Designing a minibinder for a phage SWIM-type domain protein

The target is a SWIM-type domain-containing protein from an uncultured Caudovirales phage. Its binding site combines helices and loops with a few strand residues.

Target sequence: MKGAPSMPDWRTLQLFLENDGVHEVEADSEDYQKMRCTCPMYKSGRRCKHMRYVRKRLEENGGTYSIQIPSEVADDVVVSAMKDPAVFRQFIIDHAKIEVIE

The starting design is a 90-residue helical minibinder: SLEIKKLEKALKELMSESDLEVFRNFLRKNLSELDQEKVMRIMIRTLRDGMSLKEAARKIRKVVKNIEIAQRIVMFAQYIRRKRERAAAQ

Here is the predicted structure of the unmutated complex.
């Protein structure tokens, strides 16, 4: 019996502000090579500037989309994110700046 | 395992008991014993021996296939290093 292909488990990496709204780049939690973006350029089948930005940042961070912990983030917030993957996922969203690239 | 206990003893000198408990529980939940050992050695090199976070991330990524798990380990390394730097500045 042949099973269905495994579906990606999309997680938000970065938000971007454009004139037509906010777009996000998502990646599979097991393989950040699998990416998508919500912007019209990506939906039309082309690699978009948002994905290029995120891939460059991944390369700079050693193959992870690492978070520089801002100085104002309390230690107990970081510990909570370490203990609980749902808290970690929200931590990522909260600290992924809404970027403006031009 | 006996190797994990030796590595935990070394880590005990580098972070608080409560932080070590968080890290130990995380590793046990997410990684095989062999991968736990590899990650603990990388953590010691990062915290004690001055390996950069960039290099640590590269090495952790080679051991840990789940990218989210690897990301949390690097976040934790950064957190501990931040605490150690604050303590040293005083």
């Amino acid at each position: 019996m042949k099973g269905a292909p495994s579906m990606p488990d999309w997680r938000t990496l970065q938000l971007f502000l454009e004139n037509d709204g906010v777009h996000e780049v998502e990646a599979d939690s097991e393989d950040y090579q699998k990416m998508r973006c919500t912007c019209p350029m990506y939906k039309s089948g082309r690699r978009c500037k948002h994905m290029r930005y995120v891939r460059k940042r991944l390369e700079e961070n050693g193959g992870t989309y690492s978070i520089q912990i801002p100085s104002e983030v309390a230690d107990d917030v970081v510990v909570s994110a370490m203990k609980d993957p749902a808290v970690f996922r929200q931590f990522i969203i909260d600290h992924a700046k809404i970027e403006v690239i031009e | 395992s006996l190797e994990i206990k030796k590595l935990e003893k070394a880590l005990k000198e580098l972070m608080s008991e409560s932080d070590l408990e968080v890290f130990r529980n995380f590793l046990r939940k997410n990684l095989s014993e062999l991968d736990q050992e590899k990650v603990m050695r990388i953590m010691i090199r990062t915290l004690r021996d001055g390996m950069s976070l960039k290099e640590a991330a590269r090495k952790i990524r080679k051991v840990v296939k789940n990218i989210e798990i690897a990301q949390r380990i690097v976040m934790f390394a950064q957190y501990i290093r931040r605490k150690r730097e604050r303590a040293a500045a005083q």

All structures and binding outcomes here are predicted by computation, and none is measured. Each design makes one mutation in the reference, meaning the best binder so far.

1. Problem: Is Arg72Ala predicted to hold the target more firmly than the reference does? Solution: No, far less firmly. Arg72, on binder helix 5, hydrogen bonds to the backbone of target Ala81 and Met82 and lies against Met82, Pro85 and Phe88. Alanine keeps only Phe88, and nearby packing also loosens. Arginine probably suits this spot because it offers both a long nonpolar stem and a hydrogen-bonding tip.

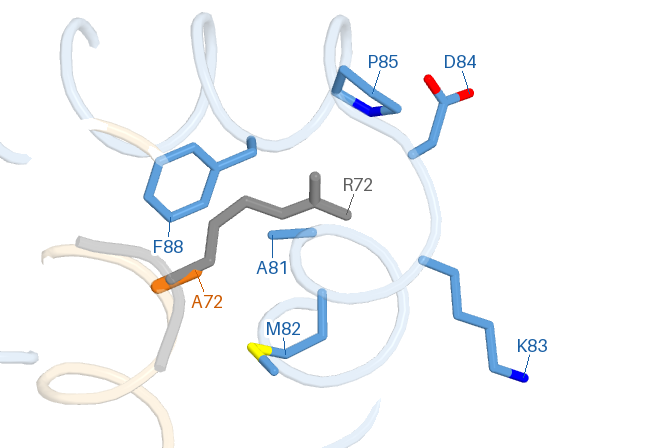
Arg72Ala near target Ala81, Met82, Pro85 and Phe88, with the old side chain gray, the new one orange and target residues blue. Here and below, any dashes link polar atoms that lie close in one sampled model; the description keeps to bonds found in a majority of the models.

2. Problem: Is complex formation favoured or disfavoured by Arg86Glu? Solution: Neither; predicted binding is about the same. Reversing this helix 5 charge removes a salt bridge to target Asp75, but binder Lys83 forms one instead, which may compensate. The reference stays.

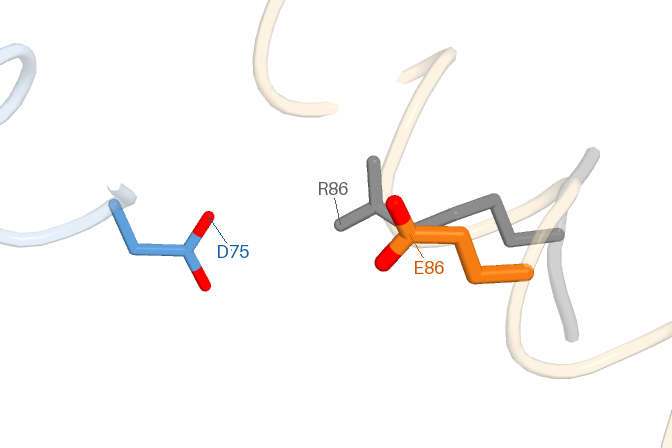
Arg86Glu beside target Asp75.

3. Problem: Would the Arg82Leu variant outcompete the reference for the target? Solution: No, it is predicted to lose. Binder Arg82, on helix 5, hydrogen bonds to the backbone of target Pro70 and Val73 and forms a salt bridge with Asp75. Leucine can do neither, and its contact with target Ile69 seems a poor exchange.

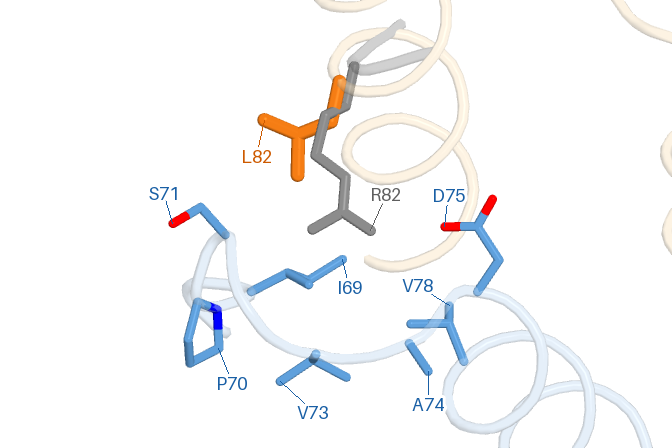
Arg82Leu among target Ile69, Pro70, Val73 and Asp75.

4. Problem: Does Phe26Leu compromise predicted binding? Solution: No, it roughly matches the reference, which stays. Phe26, on binder helix 2, rests on target Met82, whereas the smaller leucine only grazes it. Binder Arg72 also loses its hydrogen bond to target Ala81, yet this design appears to tolerate both losses.

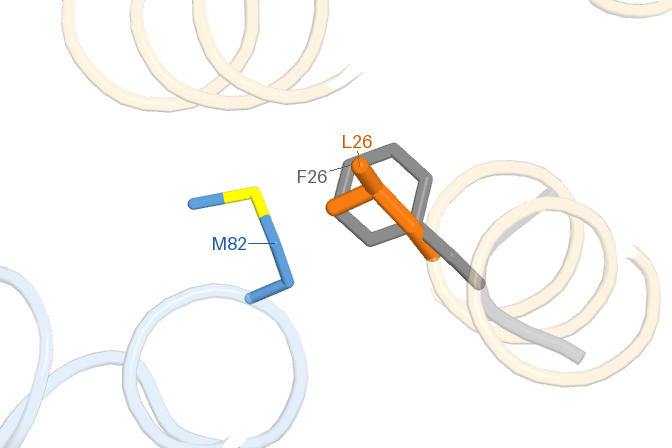
Phe26Leu beside target Met82.

5. Problem: Would dropping Met75Phe from the panel mean missing a better binder? Solution: Yes, it is predicted to bind better and becomes the reference. Binder Met75, on helix 5, sits in a hydrophobic pocket of target Ile69, Val78, Ala81, Met82, Phe88 and Phe91. Phenylalanine keeps all but Met82, while binder Arg72 loses its bond to Ala81. With no new partners, the gain may come from a rigid ring fitting this partly aromatic pocket more snugly.

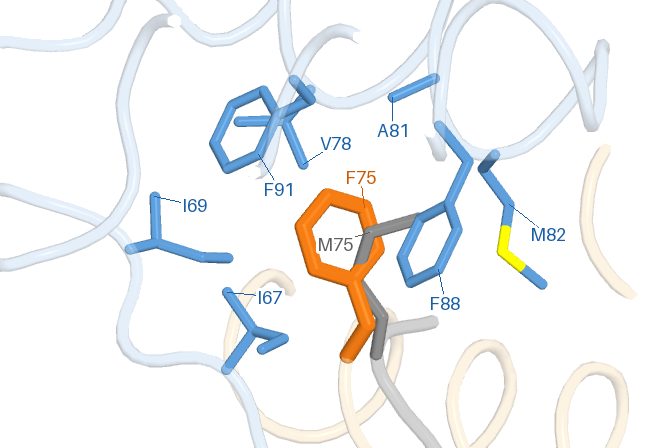
Met75Phe among target Ile69, Val78, Ala81, Met82, Phe88 and Phe91.

6. Problem: Does Arg82Val leave the target more firmly bound in the model? Solution: No, much less firmly. Valine gives up the bonds to target Pro70, Val73 and Asp75 and finds no lasting contact of its own. Binder Val22, Tyr79 and Lys83 lose some packing too, although Phe75 reaches target Met82. Valine's branched shape, awkward in helices, may add to the cost.

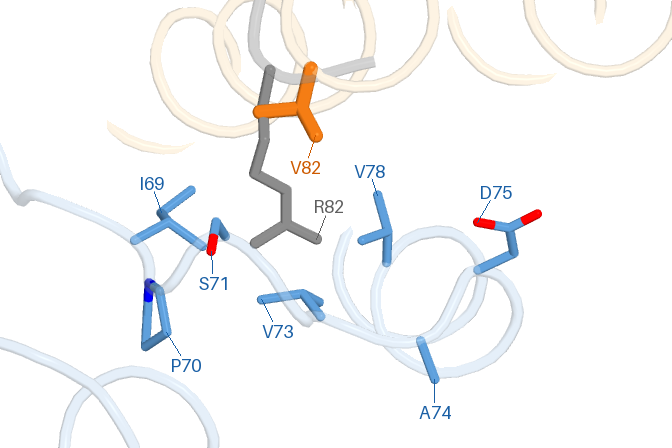
Arg82Val near target Pro70, Val73 and Asp75.

7. Problem: Does Ala57Gln favour or disfavour the complex? Solution: Neither, by prediction, so alanine stays. On binder helix 4, Ala57 touches target Thr64 and hydrogen bonds to it through its own backbone. Glutamine keeps the packing but trades that bond for one to target Ser66, apparently an even exchange.

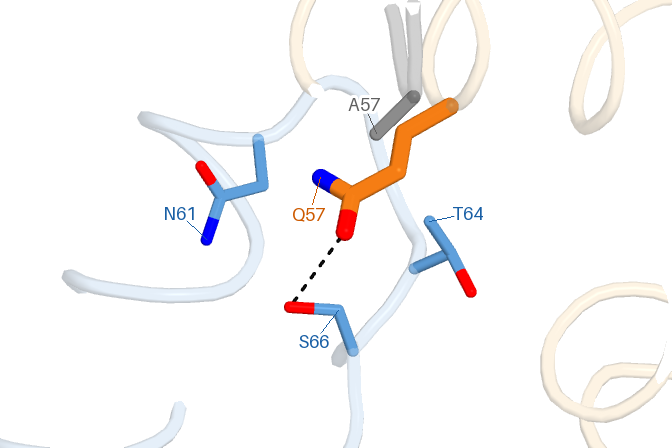
Ala57Gln beside target Thr64 and Ser66.

8. Problem: Would Gln71Leu beat the reference in competition for the target? Solution: No, it is expected to lose by a wide margin. Gln71, on binder helix 5, hydrogen bonds to the backbone of target Tyr65 and nestles against Tyr65, Ile67 and Phe88. Leucine retains only the Tyr65 packing. Despite the hydrophobic surroundings, the target backbone here probably needs a polar partner.

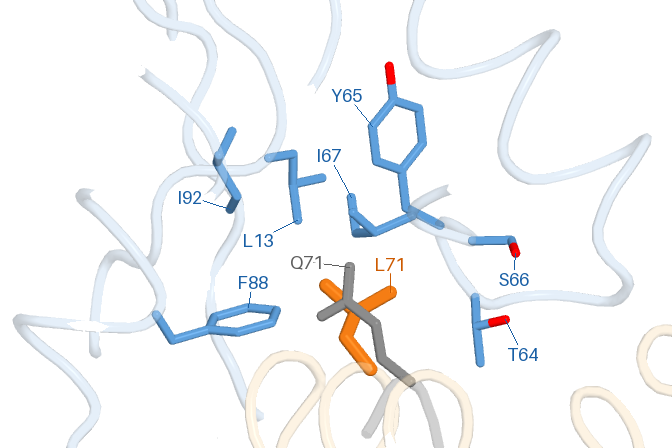
Gln71Leu among target Tyr65, Ile67 and Phe88.

9. Problem: Does Arg82Ala compromise binding relative to the reference? Solution: Yes, predicted binding declines, though less than with valine. Alanine is too short to reach target Pro70, Val73 or Asp75, and binder Lys83 also slips off Asp75. Leucine, valine and alanine all forfeit arginine's polar bonds, the likely common cause.

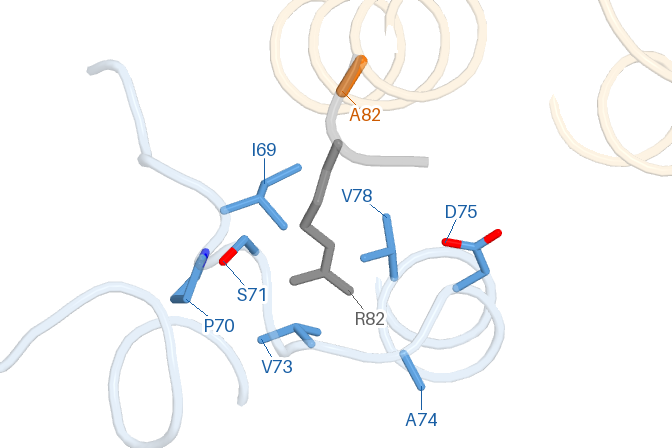
Arg82Ala near target Pro70, Val73 and Asp75.

10. Problem: Would leaving out Phe75Tyr mean overlooking a better binder? Solution: No, predicted binding falls. Tyrosine keeps the pocket contacts, adds target Met82 and hydrogen bonds to the backbone of target Val78, while binder Lys54 meets target Glu60. These gains do not explain the decline. Burying a hydroxyl in a greasy pocket may cost more than its bond repays.

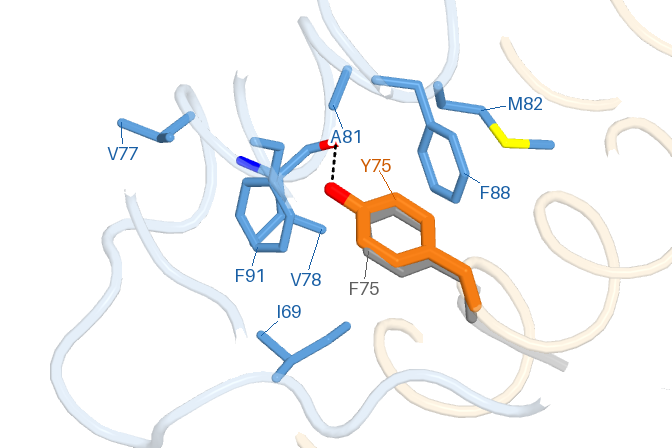
Phe75Tyr among target Ile69, Val78, Met82, Phe88 and Phe91.

11. Problem: Is the target predicted to be held more firmly with Ile67Arg? Solution: No, about as firmly, and isoleucine stays. Binder Ile67, early in helix 5, leans on target Tyr32. Arginine keeps that contact, touches target Glu30 without a salt bridge and pairs backbone to backbone with Ser29. Gains and losses elsewhere seem to balance, and the position appears tolerant.

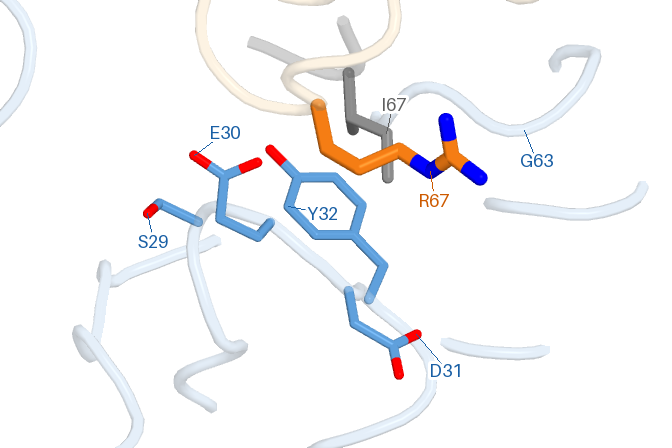
Ile67Arg beside target Ser29, Glu30 and Tyr32.

12. Problem: Is complex formation favoured or disfavoured by Gln78Phe? Solution: Disfavoured, the model predicts. Gln78, on binder helix 5, hydrogen bonds to the backbone of target Ile67 and Ile69. Phenylalanine preserves the packing against target Gln68 and Ile69 but cannot make those bonds, suggesting that the amide is what matters.

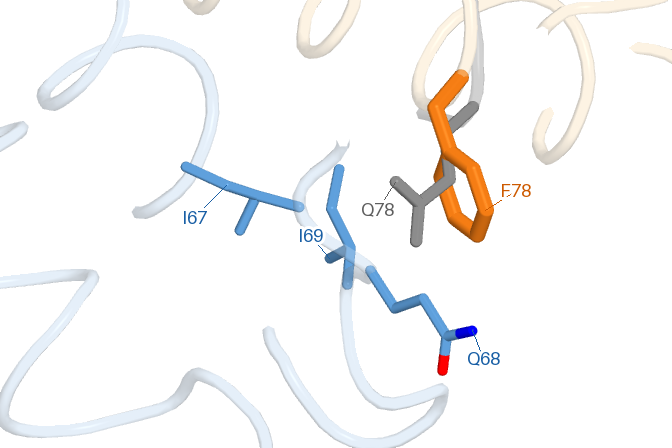
Gln78Phe beside target Ile67, Gln68 and Ile69.

13. Problem: Would Phe26Leu, now combined with binder Phe75, outcompete the reference? Solution: No, this time it is predicted to lose. Leucine again only brushes target Met82. Binder Arg72 also leaves Met82, and Gln78 and Lys83 shed packing, despite new contacts from Lys54 and Phe75. The cause is uncertain, but a mutation tolerated in one background can evidently be costly in another.

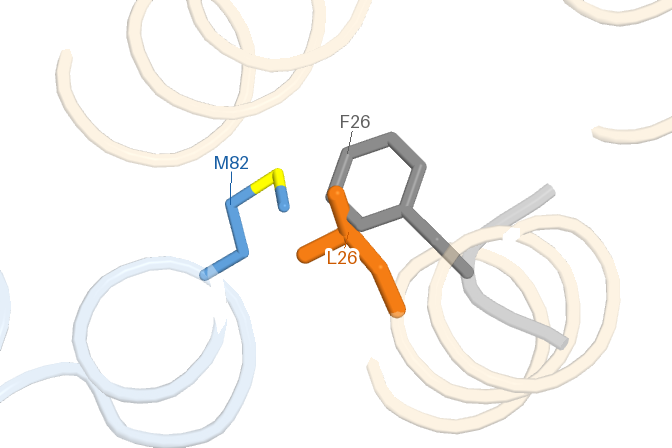
Phe26Leu next to target Met82.

14. Problem: Does Arg61His weaken predicted binding? Solution: No, it about matches the reference, which stays. Arg61, on binder helix 4, touches target Gly63 and hydrogen bonds to its backbone. Histidine instead rests on target Tyr32 and Thr64, while binder Lys54 picks up target Glu60 and Asn61. Arginine's bond seems replaceable.

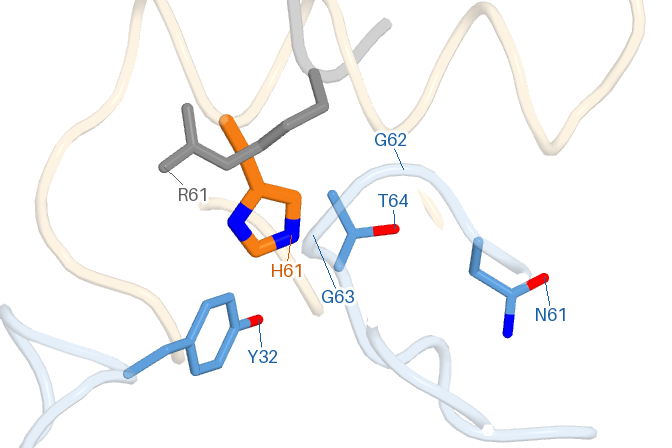
Arg61His among target Tyr32, Gly63 and Thr64.

15. Problem: Would dropping Phe26Tyr mean missing a better binder? Solution: No, binding is predicted to decline. Tyrosine still lies on target Met82, but binder Val22 loses that contact, while Arg72 gains target Asp84. The hydroxyl finds no target partner and may disturb the nonpolar cluster around the methionine.

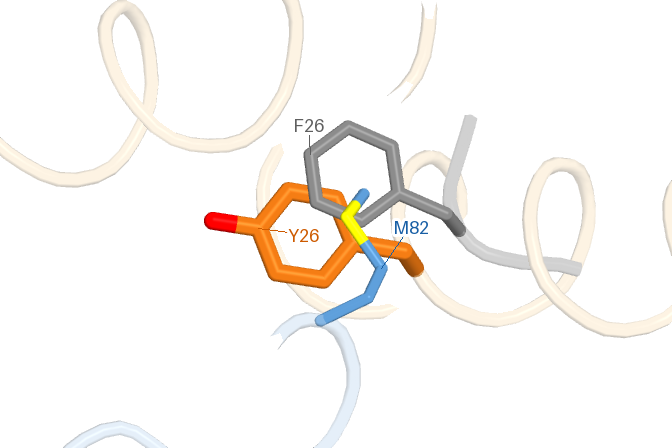
Phe26Tyr beside target Met82.

16. Problem: Does Val74Asp leave the target more firmly bound in the model? Solution: Yes, far more firmly, and it becomes the reference. Val74, on binder helix 5, hardly reaches target Thr64 and Ser66. Aspartate settles against Thr64 and hydrogen bonds to Ser66, and a carboxylate plausibly suits these hydroxyl-bearing residues. Gln57 also bonded to Ser66 without benefit, so placement probably matters.

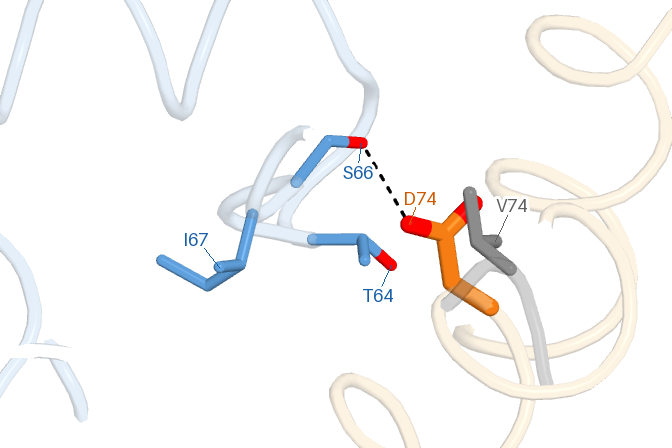
Val74Asp beside target Thr64 and Ser66.

17. Problem: Is the complex favoured or disfavoured by Arg61Tyr? Solution: Favoured, by prediction, so it becomes the reference. Tyrosine gives up arginine's bond to target Gly63 but still covers Gly62 and Gly63, adds Tyr32 and hydrogen bonds to Thr64 through its own backbone. Binder Ala70 gains target Thr64, while binder Asn66 loses its bond to target Glu30. Histidine also reached Tyr32 without benefit, so the broader ring may help by spanning the glycines as well.

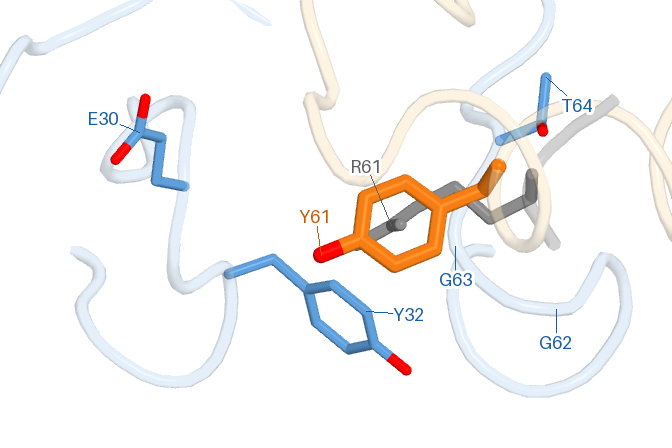
Arg61Tyr among target Tyr32, Gly62, Gly63 and Thr64.

The best design overall carries Met75Phe, Val74Asp and Arg61Tyr. It has a confidently modelled interface and is predicted to bind far better than the start.

Final sequence: SLEIKKLEKALKELMSESDLEVFRNFLRKNLSELDQEKVMRIMIRTLRDGMSLKEAARKIYKVVKNIEIAQRIDFFAQYIRRKRERAAAQ

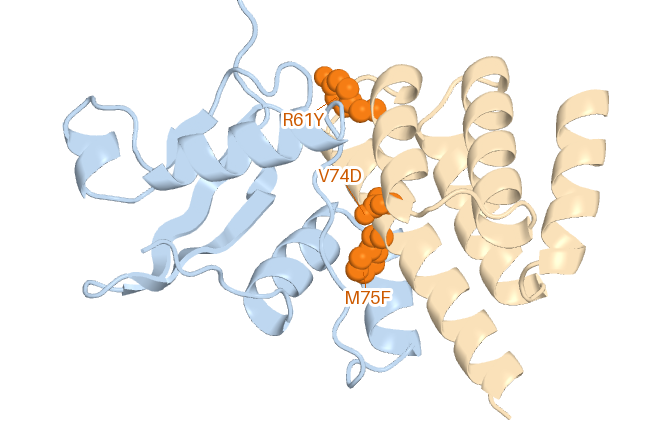
The whole final complex, with the target pale blue, the binder pale orange and side chains that differ from the start as orange spheres.

The predictions favour a binder whose helix 5 surrounds a hydrophobic anchor with well-placed polar groups. The anchor is phenylalanine at binder position 75, in the pocket that includes target Ile69, Phe88 and Phe91. Binder Gln71, Arg72, Gln78 and Arg82 supply hydrogen bonds to the target backbone, and Arg82 also pairs with target Asp75. Along the target loop, the predictions prefer aspartate at binder position 74, facing Thr64 and Ser66, and tyrosine at 61, over Tyr32 and the glycines. Binder Phe26 is the preferred cover for target Met82.

Binder positions 57, 67 and 86 look more forgiving, though each is tested with only one substitute. The predictions advise against nonpolar replacements at binder positions 71, 72, 78 and 82, against adding a hydroxyl to the ring at 26 or 75, and against shrinking Phe26 once Phe75 is in place.